User: The target is an HD domain-containing protein from Amycolatopsis.

Target sequence: MAAPLFSPDEAELLVGAALLHDIGYSPELIDTGFHPIDGARYLRETGAPTRLVNLVAHHSCAYREAELRGLTGELAAFPAEVTPIRDALWWADMTTTPDGEMTTVDQRISEVQARYGPADLVTAFIRQAQGELVGAVERTEQHLQAAGIAHA

Starting minibinder: RRRLSEARRLKARSSASALARFRSDDDDDDVVYFVVNVGGRLIVLVFSFDDDEPTAVVVIIDDDGDVVPLSLPPRPRKIFRILYRIFPLLR

Predicted structure:
């Protein structure tokens, strides 16, 4: 009934990016200590598709956190995209808790700030990224609603 | 082993179509897997459930059919939930 949001190739890309976005936490892949970059470097080295690599590098507004970590130069090796696929990746990441429960982006942001406390770099990142994270989530939820797809 | 055989079989057919599968094994096994083809790379995520504590392995199959296992970061429940939530977008 509802038209698909993505072509088959786009859907494959989104699933791959969602599956792989956190691989930079793997001990074997740690280089800069910033998992979006470390994961993306590995994926590029092993020949993954360029869009997949770049989506992993920039997941969940990573450029804001890279600025705070002094890694802007390293992240510049990976072009960003401003697309519905990127928004959907950020939506999936930001509306799911670390324990695998569904949540809202606002609740997720509040939980991160409470967990890390007001002086932590992650809290500063979330404050700076909040508008962009909320925007990606809202755009994705609007697309799902318009397509008639249940999304909670 | 069975999961690796299925992943290798899928690589033998070049296709642009996404093939993400989420299924439970038979009654004797608590293993669930996803298979995704992204740009010619076959990526297999295998979840093994042990009393509500899933573990996961990502396996990447390169152009030669070699298996490159990776440990997933902590929070396999989050990855599982995310994949389940984006599954309807594959239609």
């Amino acid at each position: 009934m509802a038209a698909p949001l993505f072509s088959p190739d786009e859907a494959e890309l989104l699933v791959g990016a969602a599956l792989l976005h956190d691989i930079g936490y793997s001990p074997e892949l740690i280089d800069t200590g910033f998992h979006p970059i470390d994961g993306a470097r590995y994926l590029r080295e092993t020949g993954a598709p360029t869009r997949l690599v770049n989506l992993v590098a920039h997941h969940s507004c990573a450029y804001r956190e890279a600025e705070l970590r002094g890694l802007t130069g390293e992240l510049a090796a990976f072009p960003a995209e401003v697309t519905p696929i990127r928004d959907a990746l950020w939506w999936a990441d930001m509306t799911t808790t670390p324990d695998g429960e569904m949540t809202t982006v606002d609740q997720r942001i509040s939980e991160v700030q409470a967990r890390y406390g007001p002086a932590d770099l992650v809290t500063a990142f979330i404050r700076q990224a909040q508008g962009e994270l909320v925007g990606a989530v809202e755009r994705t939820e609007q697309h799902l609603q318009a397509a008639g797809i249940a999304h909670a | 082993r069975r999961r690796l055989s299925e992943a290798r079989r899928l690589k033998a057919r070049s296709s642009a179509s996404a093939l993400a599968r989420f299924r439970s094994d038979d009654d004797d096994d608590d293993v669930v897997y996803f298979v995704v083809n992204v740009g010619g790379r076959l990526i297999v995520l295998v979840f093994s459930f042990d009393d509500d504590e899933p573990t996961a392995v990502v396996v990447i199959i390169d152009d030669d059919g070699d298996v490159v296992p990776l440990s997933l970061p902590p929070r396999p429940r989050k990855i599982f939930r995310i994949l389940y939530r984006i599954f309807p977008l594959l239609r």

Model: All structures and binding outcomes here are computed predictions, not measurements.

User: The binder's V36 rests against the target's E12 and V15, while its R77 grazes D99 and G100. Would V36A+R77Q strengthen binding?

Model: No, predicted binding stays about the same. A36 only brushes V15 and L19, and Q77 remains peripheral. The binder's F34 settles onto V15 and L19, perhaps compensating.

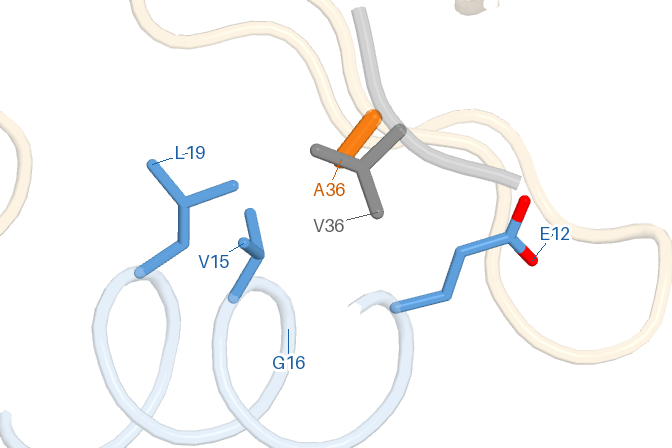
V36A near target E12, V15 and L19, with the old side chain gray, the new one orange and target residues blue. The close-ups each come from a single predicted structure, whose polar contacts are dashed; the text counts only contacts that most of the models share.

User: Any penalty from N37L+R75P+L83K+L89I? In the binder, N37 grazes target E12, R75 touches P98, L83 touches L19, and L89 meets L5, F6 and L144.

Model: Yes, a large predicted penalty, with no reliable bound arrangement. Placing a charged lysine against the target's nonpolar L19 may be costly, though no swap is isolated.

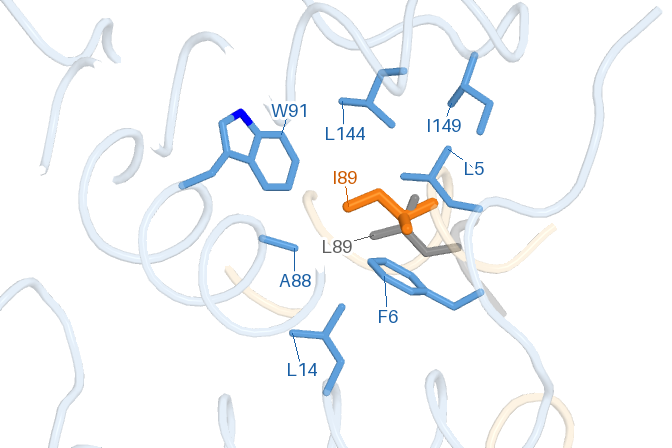
L89I near target L5, F6 and L144.

User: Is K78N+R85Y expected to increase affinity? Binder K78 forms a salt bridge with target D93, and R85 lies against W91 and hydrogen-bonds to T95 and T96.

Model: No, a large decrease is expected, and the mutant's placement is uncertain. Asparagine cannot keep the salt bridge, and tyrosine may fit poorly beside the threonines. Either could contribute.

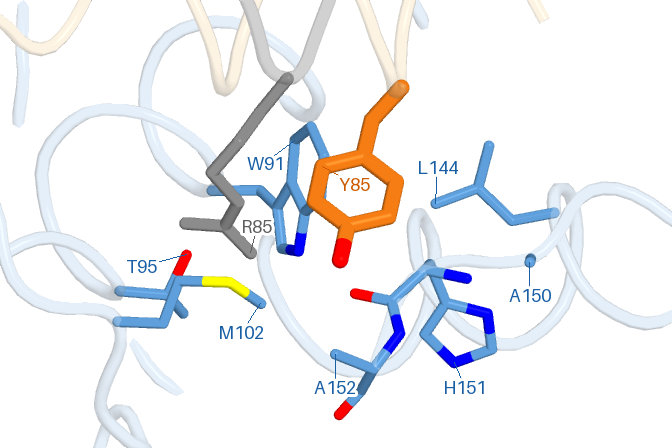
R85Y overlaid on the earlier design's pose, near target W91, T95 and M102.

User: Does I86V+P88V strengthen binding? Binder I86 sits on target L14 and V15, and P88 skims I149.

Model: No, modelled binding is about level. Both valines keep those contacts, so a slightly smaller nonpolar side chain seems sufficient at 86.

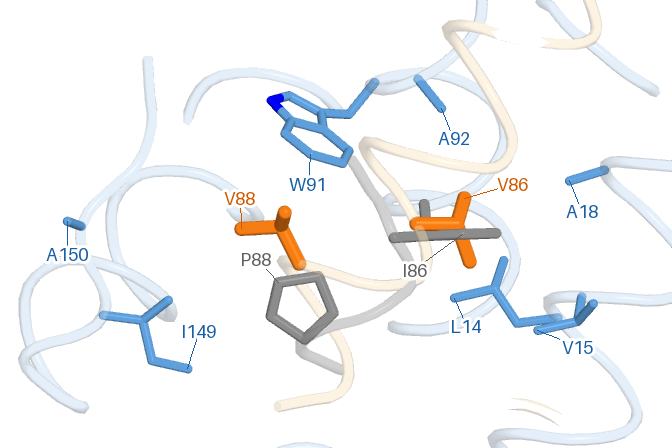
I86V+P88V near target L14, V15 and I149.

User: Binder R41 hydrogen-bonds to the backbone of target T46. If the binder carried R41Y, would binding get stronger?

Model: Yes, it is predicted to get stronger, and this mutant becomes the running best. Y41 hydrogen-bonds to T46 and nestles against L43, T46 through P49, and L52. An uncharged ring probably suits this largely nonpolar patch better than arginine.

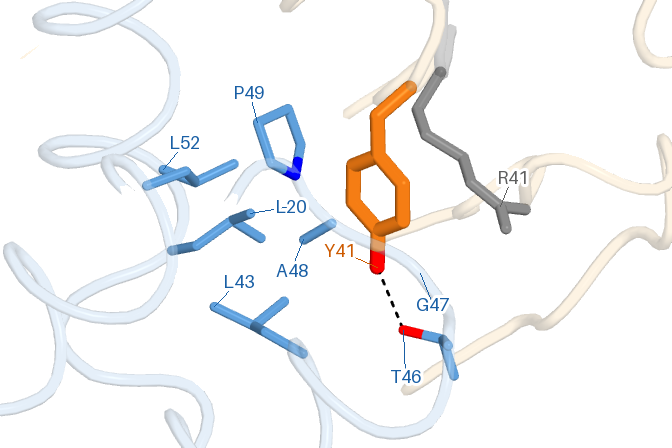
R41Y near target L43, T46, P49 and L52.

User: Any penalty from Y41P+R75K+K78I+R85K? Binder Y41 covers that patch, R75 touches target P98, K78 pairs with D93, and R85 hydrogen-bonds to T95 and T96.

Model: Yes, a severe one is predicted, with no dependable docked structure. Proline may disrupt the strand at 41, and isoleucine cannot form the salt bridge at 78, but the swaps cannot be judged separately.

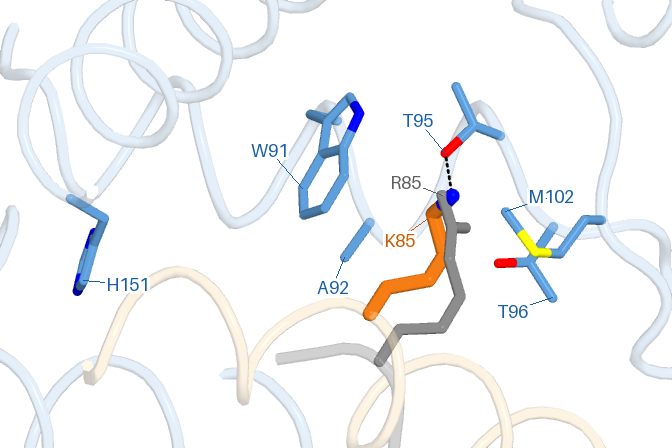
R85K near target W91, T95 and T96.

User: Is L45V+D63G+R85Q+L89I expected to raise affinity? Binder L45 touches target L19, D63 grazes T46 and G47, R85 bonds to T95 and T96, and L89 meets L5, L144 and I149.

Model: No real change is expected. V45 keeps L19, G63 has no lasting contact, and I89 stays in the same hydrophobic area. Q85 still hydrogen-bonds to both threonines, suggesting that position 85 can do without a charge.

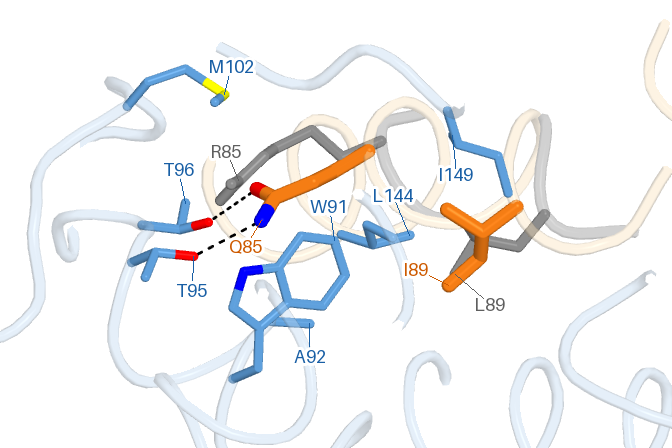
R85Q+L89I near target W91, T95, T96 and L144.

User: Does A18P+G39D+V68R+P88S strengthen binding? Of these binder residues, only V68 has a steady contact, with target Y42.

Model: Yes, predicted binding improves, and all four swaps join the running best. R68 lies against T46, D39 brushes P49, S88 skims L144 and I149, and P18 makes no steady contact. The binder's F34 and V36 also gain nonpolar contact with L19, which may help, but no single swap can be credited.

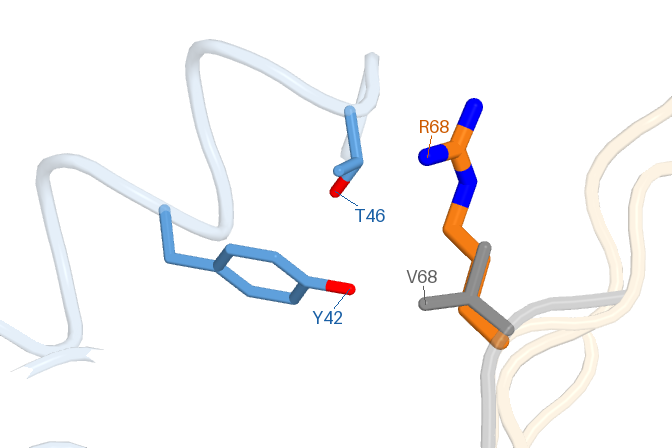
V68R near target Y42 and T46.

User: Would N37M+R75E+K78R+L90S make binding stronger? Binder N37 hydrogen-bonds through its backbone to target E12, R75 touches P98, K78 pairs with D93, and L90 rests on F6 and A11.

Model: No, computed binding stays about the same. R78 forms salt bridges with both D22 and D93, but E75 brings a negative charge near D22, M37 loses the hydrogen bond, and S90 only grazes A11. Gains and losses may cancel.

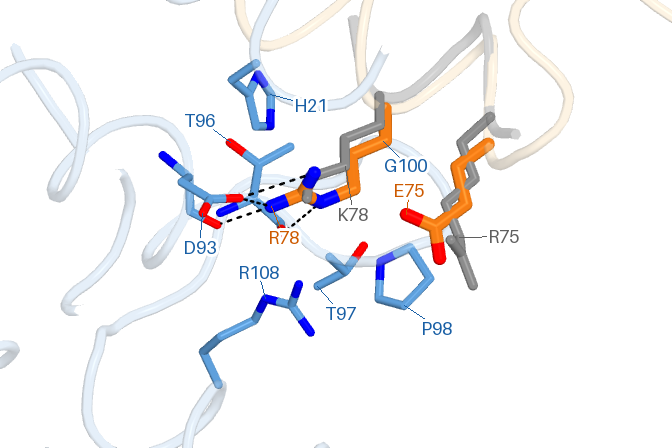
K78R+R75E near target D93, P98 and R108.

User: Any penalty from Y41I+L89I? Binder Y41 spans target L43 and T46 through P49, while L89 touches L5, W91 and L144, among others.

Model: None is predicted, and no bonus either. I89 keeps those three partners, while I41 retains only P49 and loses the hydrogen bond. The contacts don't explain why that costs so little.

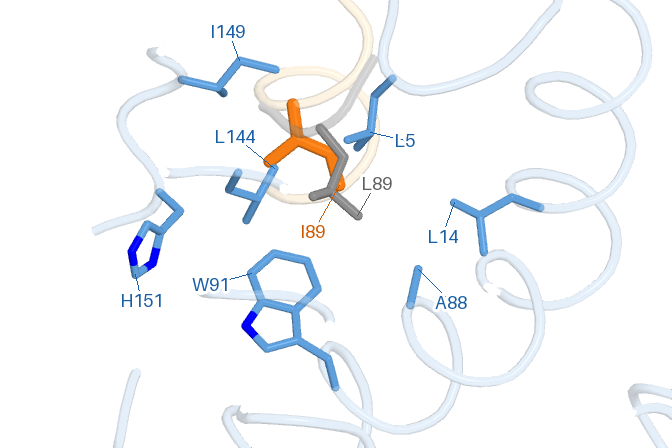
L89I near target L5, W91 and L144.

User: Is V38N+D39F+R75F+R85W expected to increase affinity? Binder V38 sits against target L13, P49 and L52, D39 brushes P49, R75 touches P98, and R85 hydrogen-bonds to T95.

Model: No, a large decrease is expected. N38 bonds to the E12 backbone but loses L13 and P49. F39 meets D9 and P49, F75 keeps P98, and W85 lacks the bond to T95. Plausible causes are the polar side chain in a hydrophobic spot at 38 and the bulky ring at 85.

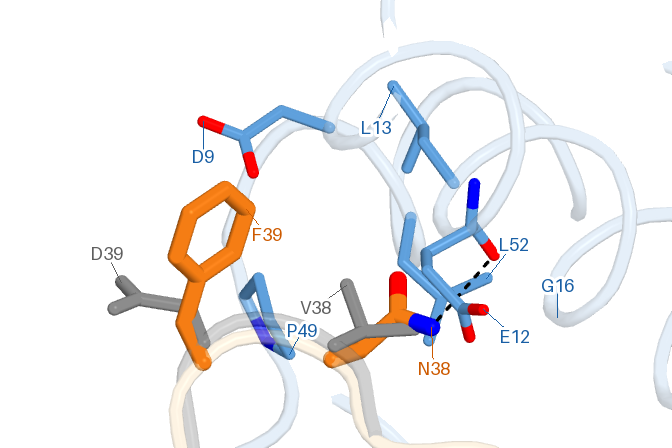
V38N+D39F near target E12, P49 and L52.

User: Does D63R+R85K strengthen binding? Binder D63 has no lasting contact, and R85 touches target W91 and M102 while bonding to T95.

Model: Yes, stronger binding is predicted, making this the running best. R63 hydrogen-bonds to the G47 backbone and leans on P49, while K85 keeps W91 and the T95 bond. Arginine's longer reach at 63 may explain the gain, though the swaps come together.

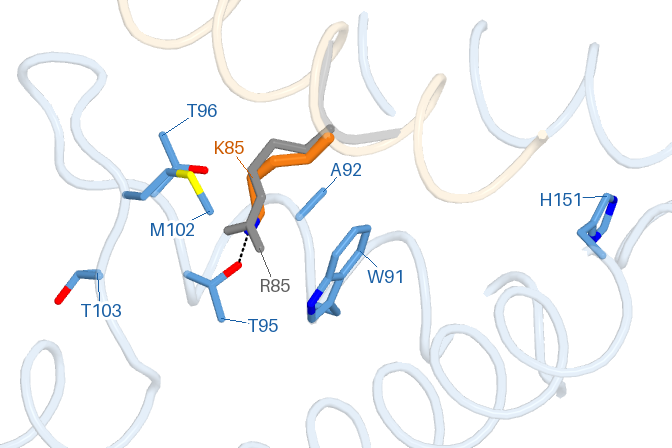
R85K near target W91, T95 and M102.

User: Binder I60 skims target Y42 and L43, and R77 skims D99 and G100. With I60L+R77M, would binding get stronger?

Model: No, it is predicted to stay much the same. L60 fits against L20 and Y42, and M77 stays at the fringe. The binder's Y41 loses L52, possibly offsetting the added packing.

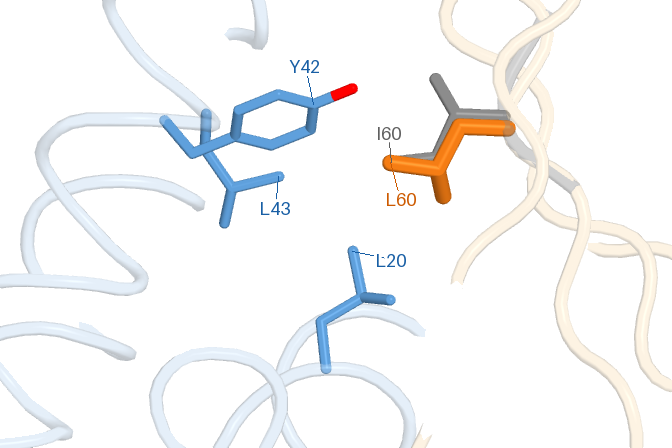
I60L near target L20, Y42 and L43.

User: Any penalty from L72Y+K78D? Binder L72 touches target I23, and K78 now forms salt bridges with D22 and D93.

Model: Yes, a penalty is predicted. Y72 keeps I23 and adds hydrogen bonds to the backbone of L19 and D22, but D78 touches only P98. Losing both salt bridges and putting a negative charge by an acidic patch is the likelier cause.

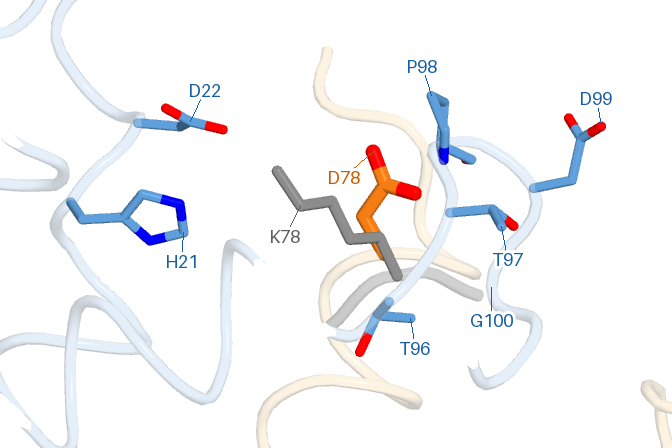
K78D near target D22, T96 and P98.

User: Is F87Y expected to raise affinity? Binder F87 has no steady target contact.

Model: No, little change is expected. Y87 just brushes target V15, so the added hydroxyl probably finds little to do.

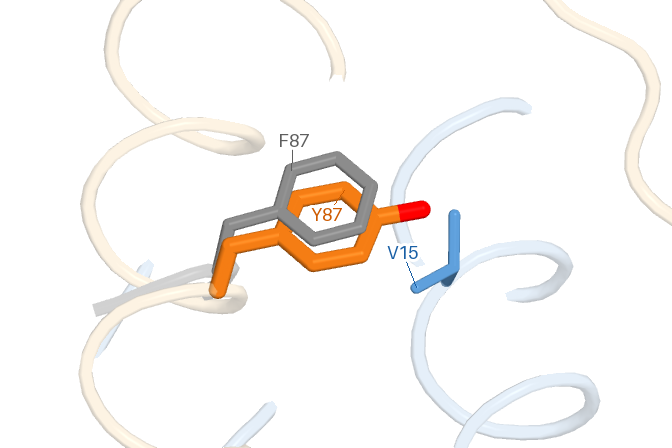
F87Y near target V15.

User: Does R81S+L89I strengthen binding? Binder R81 lies along target T96, G100 and M102, bonding to the G100 backbone, and L89 touches L5, F6, W91, T140 and L144.

Model: No, modelled binding is about unchanged. S81 loses T96 and M102 but keeps the G100 bond, and I89 rests on W91, L144 and I149. Those contacts appear to be enough.

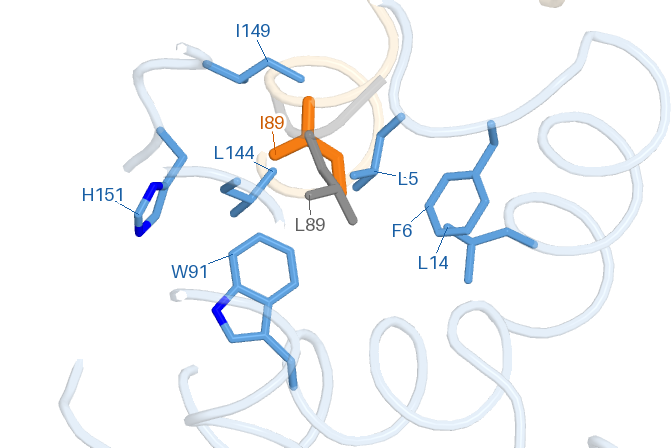
L89I near target W91, L144 and I149.

User: Which design is best overall, and what does this target want?

Model: The best carries A18P+G39D+R41Y+D63R+V68R+R85K+P88S. It is predicted to bind far better than the start, with a confidently modelled interface.

Its sequence: RRRLSEARRLKARSSASPLARFRSDDDDDDVVYFVVNVDGYLIVLVFSFDDDEPTAVVVIIDRDGDVRPLSLPPRPRKIFRILYKIFSLLR

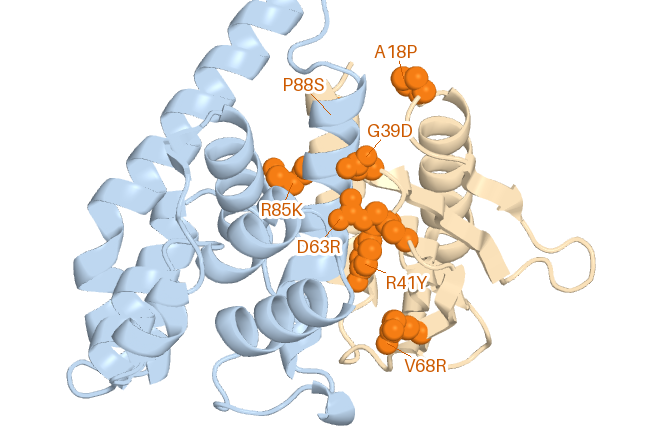
The whole final complex, with the target pale blue, the binder pale orange and side chains that differ from the start as orange spheres.

The predictions favor a broad nonpolar face. Binder positions 34, 36, 43, 45 and 83 gather around target L19, position 38 meets P49 and L52, positions 70 and 72 cover I23, and 82, 86, 89 and 90 add packing from a helix. Modest changes, such as valine at 45 or 86 and isoleucine at 89, appear tolerated.

Tyrosine at binder position 41 is the only gain traced to a single swap, although isoleucine holds level in a paired mutant. The predictions also favor lysine or arginine at 78, facing target D22 and D93, and a flexible hydrogen-bond donor at 85 for T95. Arginines at 63 and 68, reaching target G47 and T46, belong to improved combinations.

The binder changes to avoid, all inferred from combined swaps, are losing the positive charge at 78, aromatic rings at 85, proline at 41, and polar or charged side chains at 38 and 83.